The starting design was a 63-residue minibinder modelled with two helices lying against protein Mpv17 from Synchytrium. No binding was measured; all structures and effects described here are computational predictions.

Target sequence: MARFMKQYDLILNKYPILVQSLTTGGFFALGDVVAQHLVEHQSKHDFGRTARMTFYGSVIAGPAVAVWYRYLFARTSHIQSAIQATLTRVAADQLLFAPPFIAVFFTGTGILEQRSFEEIKSKLKFGYKDALLANWQTWPAFQAFNFYVVPPLYRSMAVSVVSTGWNSYLSWKNNSSLNKAVLANA

Starting binder: DDDFDKEFRKYLYSEGQQFFNFIFYIIYIFLKKYYGEDNPELIEEFLEDYEEINEFFEEAISR

Structure prediction before any mutation:
Amino acid sequence: MARFMKQYDLILNKYPILVQSLTTGGFFALGDVVAQHLVEHQSKHDFGRTARMTFYGSVIAGPAVAVWYRYLFARTSHIQSAIQATLTRVAADQLLFAPPFIAVFFTGTGILEQRSFEEIKSKLKFGYKDALLANWQTWPAFQAFNFYVVPPLYRSMAVSVVSTGWNSYLSWKNNSSLNKAVLANA
Amino acid sequence: DDDFDKEFRKYLYSEGQQFFNFIFYIIYIFLKKYYGEDNPELIEEFLEDYEEINEFFEEAISR
């Protein structure tokens, strides 16, 4: 255990984007597993789907999030008030990052699913607005719940659950929108 | 290093902590369900490992 934690510490400090990429890939994999079994109630696990979500999470989402937060923290480090810094970062995250990130999610996964331009366009048509609205509804509600209800000791776990649930929603929404797009272009 | 590098590293450790917390919770439920009554020492050892990892992340975040 001590050797693993020492190596994790060294690798995170030397290759921070790599660590974030692998962590994000893990969350996307968990989200997809939850989506397949708890949301969609599939009897057989689609390993190809999980692999695509993990690859997207590790190769595209993780680096994008790491670069964004490094930029965001650099541009907001001058803010002395912890409250103002937090509010600024949340606003930028939800208004500047989330809209293009969700579009990249549906497009990137569509490319990994080897879909035509028209199928990807239809997938966005069926899923993008719903996913973006769900994002804007979910995170303000969760932050209020976490701040007022969850004791400080458990807030990290609460974020873990919500993040996994969100990634599960995204995986389900992607698959649902893909199925609709395939039918519409058949 | 300046303030934004410190906050970025704190963020990265927090993300790692969240991921490992969820993995440990899943494993804990599985161990408790299938081995808990027959192997209380296994559960105790697992919880000690969890506490060690969580202390690492808390220390790393507080740097």

The first helix made most of the contacts. Binder Phe4, Phe8 and Tyr11 gathered around target Phe73, while binder Phe19, Phe22 and Ile23 met target Leu30. The second helix covered target Met1, Met5 and Tyr8. Salt bridges joined binder Glu7 to target Arg89 and binder Arg63 to target Asp9. This design was the initial reference, and all mutations below are in the binder.

Gln18Lys/Asp49Tyr sent computed binding sharply down. Gln18 had rested on target Val159 and Ser160, and Asp49 on target Met1. A new positive charge or a bulky ring may have fitted poorly, but the variant had no reliable pose to examine.

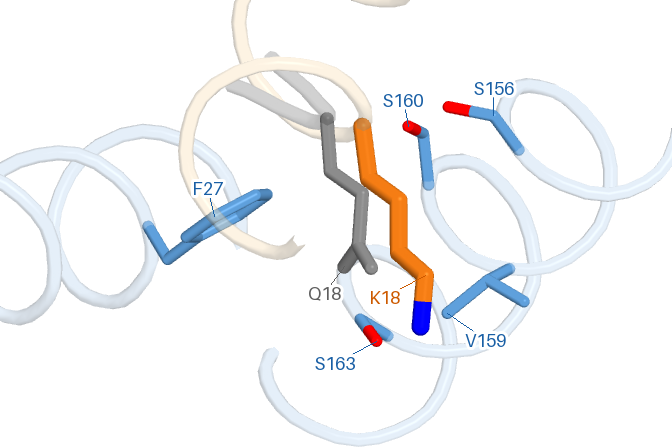
Gln18Lys laid onto the reference pose near target Val159 and Ser160, with the old side chain gray, the new one orange and target residues blue. Here and below, any dashes link polar atoms that lie close in one sampled model; the description keeps to bonds found in a majority of the models.

Phe20Tyr/Asp49Glu/Arg63Glu was strongly disfavored by the calculation. Its placement was uncertain. It added a hydroxyl to a ring that had packed against target Phe4 and Tyr8, and reversed the charge facing target Asp9; either could have been costly.

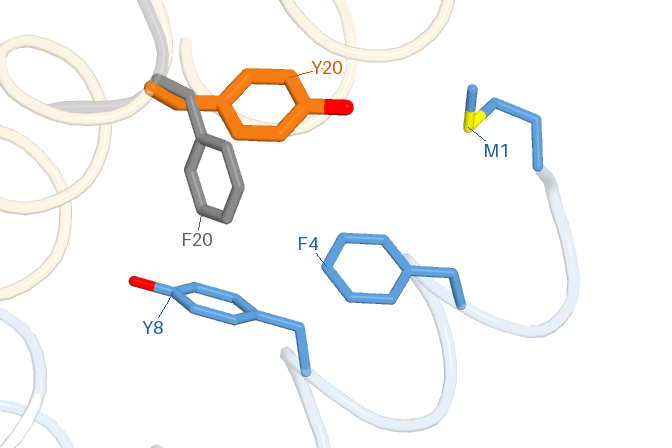
Phe20Tyr overlaid on the reference pose beside target Met1, Phe4 and Tyr8.

With Gly16Ala/Phe22Tyr, computed binding went down. Gly16 had grazed target Tyr8 and Thr23, and Phe22 had lain against target Leu30, Ser160, Val161 and Thr164. Both side chains grew, so crowding is plausible, though no dependable pose emerged.

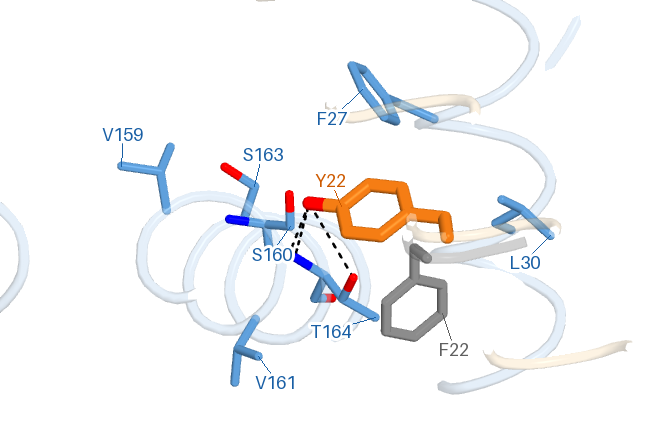
Phe22Tyr among target Leu30, Ser160, Val161 and Thr164.

Leu12Gln/Glu15Asn/Arg63Gln produced a large drop in computed binding. The model could not place it with confidence. Binder Leu12 had packed against target Leu12, Pro16 and Gln20, a partly nonpolar patch that an amide may cover less well. Glu15 had made little contact, and Arg63 gave up its charge.

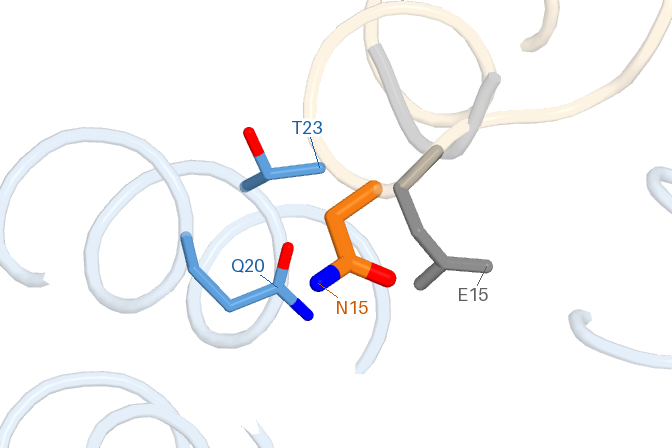
Glu15Asn superimposed on the reference pose near target Gln20 and Thr23.

The calculation favored Tyr11Phe/Gln17Leu/Phe22Ala, which became the reference. Phe11 kept target Tyr69 and Phe73 and added Val65, hydrophobic surroundings that may suit a ring without a hydroxyl. Leu17, like the glutamine, only skimmed target Ser156. Ala22 surrendered most of its predecessor's packing, while binder Glu15 gained a hydrogen bond to target Gln20 and binder Gln18 reached target Phe27. The smaller residue may have let the helix settle, but no mutation was isolated.

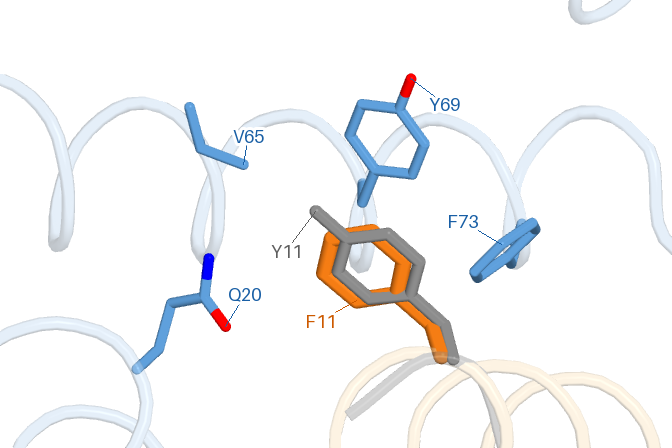
Tyr11Phe beside target Val65, Tyr69 and Phe73.

Computed binding fell steeply for Tyr13His/Ile23Thr/Tyr50Gly. No trustworthy pose remained. Tyr13 had packed on target Tyr8 and Leu12 and hydrogen-bonded to target Asp9 and Asn13; Ile23 had covered target Leu30, and Tyr50 target Met157. All three became smaller, and glycine may also have destabilized the second helix.

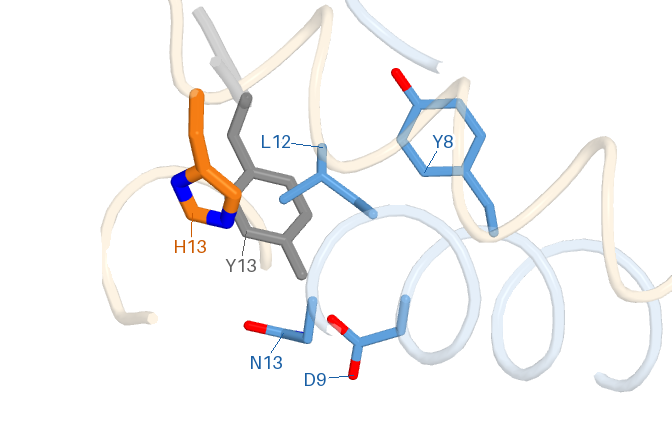
Tyr13His placed on the reference pose near target Tyr8, Asp9, Leu12 and Asn13.

Leu12Asn/Ala60Lys was disfavored by the calculation. Asn12 retained target Leu12 but lost Pro16 and Gln20, again suggesting that an amide covers this patch poorly. Lys60 formed a salt bridge to target Asp9 as binder Arg63 lost its own, and binder Tyr50 left target Met157.

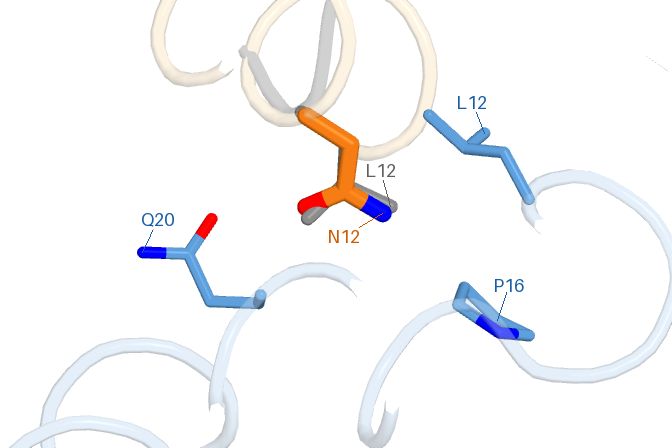
Leu12Asn facing target Leu12, Pro16 and Gln20.

For Tyr25Met/Arg63Asn, computed binding went up, and both mutations were carried forward. Tyr25 had hardly reached target Met157 and Val161, whereas Met25 packed against both, perhaps because a flexible nonpolar chain follows that surface better. Asn63 made no lasting contact, so the Arg63 salt bridge was dispensable here.

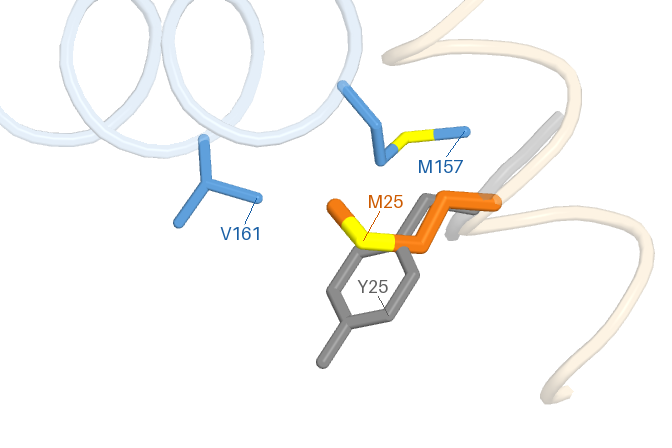
Tyr25Met next to target Met157 and Val161.

Phe4Met/Tyr13His/Tyr50Leu was heavily disfavored by the calculation. It replaced rings that had contacted target Phe73, Tyr8 and Met157, respectively, and left the pose unresolved. His13 had now accompanied two large losses, although position 50 changed in both, leaving the cause open.

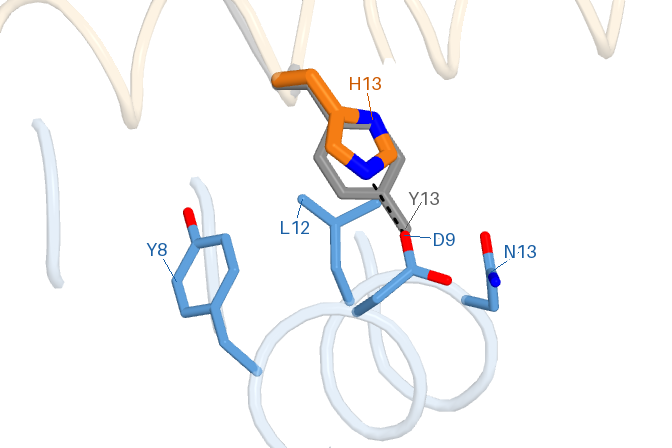
Tyr13His with target Tyr8, Asp9, Leu12 and Asn13.

Phe4Ser/Ala60Lys raised computed binding and became the reference. Ser4 still touched target Phe73 and Ala74, so a ring appeared unnecessary there. Unlike the alanine, Lys60 reached target Asp9, supplying the salt bridge missing since Arg63Asn. Binder Gln18 also gained a hydrogen bond to target Ser163. The earlier loss with Lys60 may therefore have reflected Asn12, or competition with Arg63.

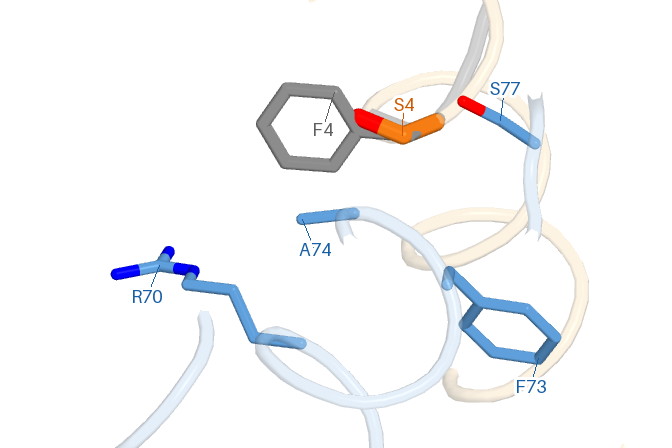
Phe4Ser beside target Phe73 and Ala74.

Glu7Asp/Leu12Tyr/Glu52Arg lowered computed binding markedly. The shorter Asp7 lost both the salt bridge to target Arg89 and the packing on target Phe73. Tyr12 kept the leucine's partners, while Arg52 largely withdrew from target Met5. Binder Gln18 and Asn21 lost hydrogen bonds to target Ser163 and Ser160, respectively, suggesting that the helix had shifted.

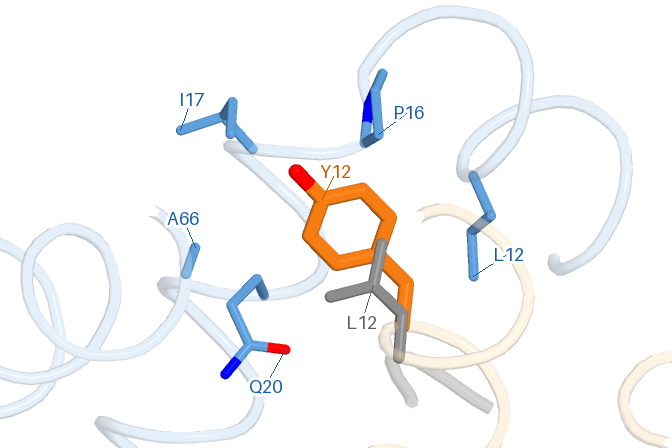
Leu12Tyr against target Leu12, Pro16 and Gln20.

Asp5Glu/Ile23Leu left computed binding essentially unchanged, and the reference stayed. The longer Glu5 formed a salt bridge with target Arg70, but binder Arg9 also approached that like charge, possibly offsetting it. Leu23 lost an already faint contact with target Leu30.

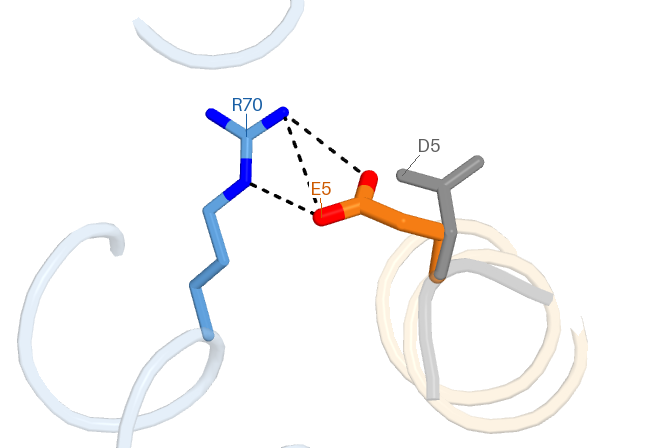
Asp5Glu near target Arg70.

The calculation was indifferent to Gly16Ser/Glu51Lys. Ser16 packed on target Tyr8 and hydrogen-bonded to it, but binder Tyr13 and Phe56 lost their packing on that ring, apparently an exchange of contacts. Position 51 stayed clear of the target with either charge.

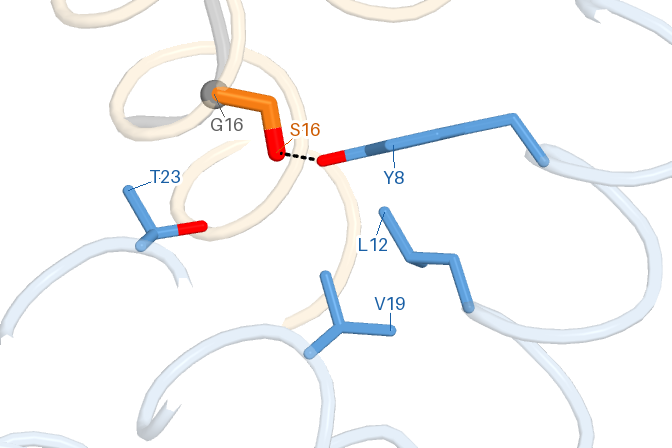
Gly16Ser with target Tyr8, Leu12, Val19 and Thr23.

Computed binding dropped sharply with Phe8His/Asn21Ser/Glu52Ile. The smaller, more polar His8 kept target Ala66 and Phe73 but lost Tyr69 and Arg70. Ser21 lacked the asparagine's hydrogen bonds to target Ser156 and Ser160, and Ile52 scarcely met target Met5. Binder Gln18 lost its hydrogen bonds too, so several weakened sites probably contributed.

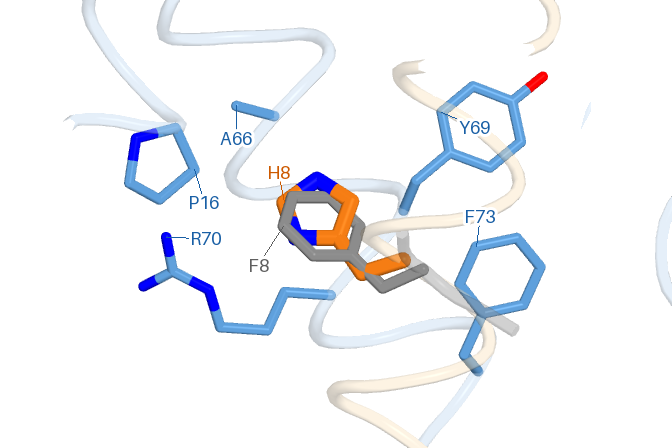
Phe8His among target Ala66, Tyr69, Arg70 and Phe73.

Leu17Ser/Ile53Met/Phe57Tyr made no clear difference to computed binding. Position 17 remained peripheral, and Met53 traded target Met1 for Met5. Tyr57 kept its packing on target Tyr8, adding a hydrogen bond to it and a contact with target Met5. These additions did not earn the variant a place as the reference.

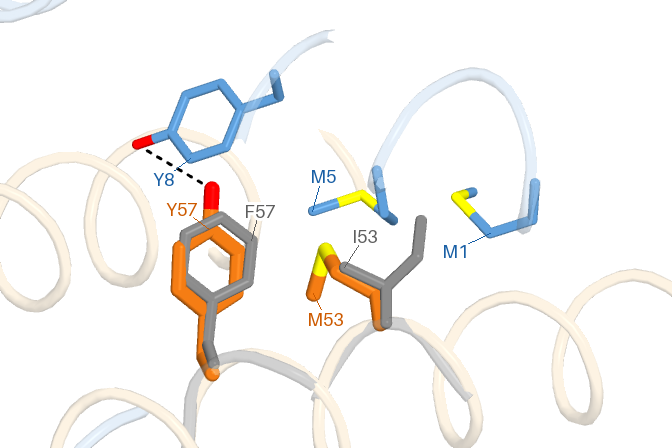
Phe57Tyr and Ile53Met near target Met1, Met5 and Tyr8.

Computed binding held level with Ile23Leu/Ile53Leu. Leu23 brushed target Leu30 and Leu53 packed on target Met1, as the isoleucines had. Binder Gln18 lost its bond to target Ser163 and binder Phe56 left target Tyr8, with little apparent cost.

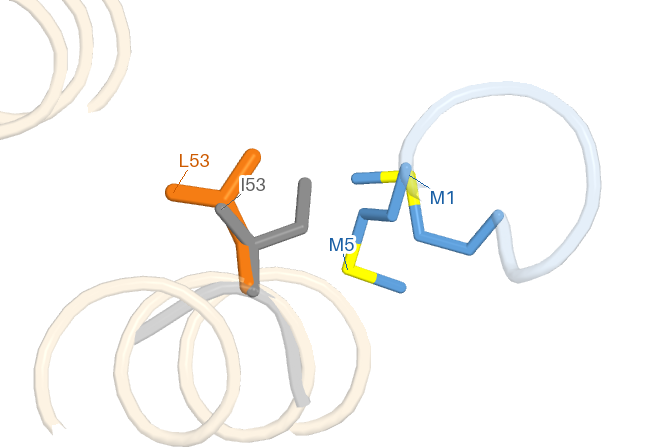
Ile53Leu beside target Met1 and Met5.

The calculation disfavored Ser4Tyr/Gly16Ser. Tyr4 touched target Phe73 and Ala74 just as the serine had, and Ser16 repeated its exchange of contacts at target Tyr8. Because Ser16 had been tolerated earlier, the bulky Tyr4 was the likelier cause, though the contacts did not show why.

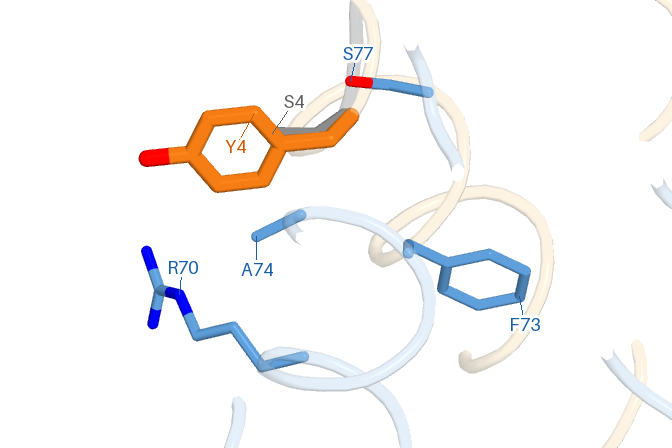
Ser4Tyr next to target Phe73 and Ala74.

Tyr13Trp/Leu17Glu was neither favored nor disfavored. Trp13 lost the tyrosine's hydrogen bonds but packed against target Tyr8, Asp9 and Leu12, suggesting that a large ring mattered more than those bonds. Glu17 remained on the fringe of target Ser156 and Ser160. The reference was retained.

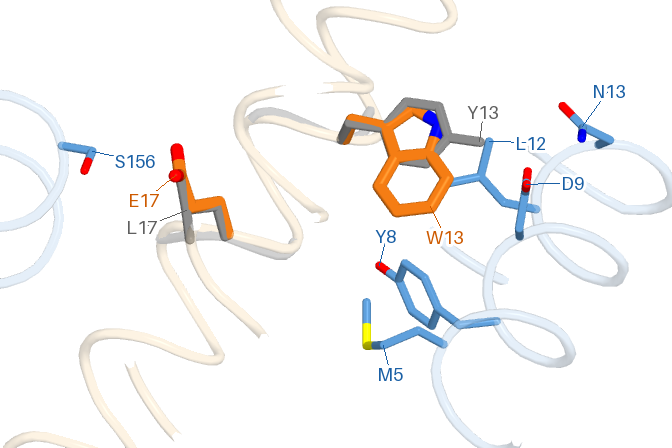
Tyr13Trp and Leu17Glu with target Tyr8, Asp9, Leu12, Asn13 and Ser156.

The best design overall combined Phe4Ser/Tyr11Phe/Gln17Leu/Phe22Ala/Tyr25Met/Ala60Lys/Arg63Asn. Its computed binding was far above that of the start, and its interface was predicted with confidence.

Final binder: DDDSDKEFRKFLYSEGLQFFNAIFMIIYIFLKKYYGEDNPELIEEFLEDYEEINEFFEEKISN

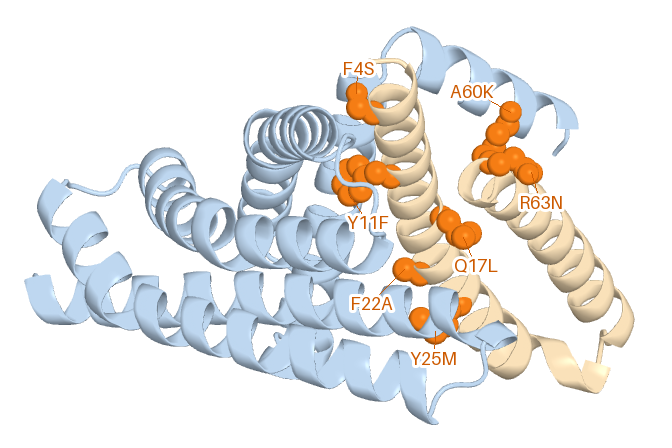
The final complex, with the target pale blue, the binder pale orange and side chains that differ from the start as orange spheres.

The predictions favor a first helix that covers this target's hydrophobic patches: phenylalanines at binder positions 8 and 11 against target Tyr69 and Phe73, leucine at 12 against target Pro16, a large aromatic at 13 beside target Tyr8, and methionine at 25 on target Met157 and Val161. Binder Phe19, Phe20, Tyr50 and Phe56 complete the aromatic cover, while small residues suffice at 4 and 22. The favored polar partners are binder Glu7 for target Arg89, binder Lys60 for target Asp9, and the amides of binder Gln18 and Asn21 near target Ser156, Ser160 and Ser163. Binder positions 17, 51 and 53 appear tolerant.

The predictions argue against histidine at binder positions 8 or 13, amides or tyrosine at 12, tyrosine at 4 or 22, and shorter side chains at 7 or 21. Every variant changed several residues, so these preferences remain inferences, and an extra hydrogen bond or salt bridge did not reliably raise computed binding.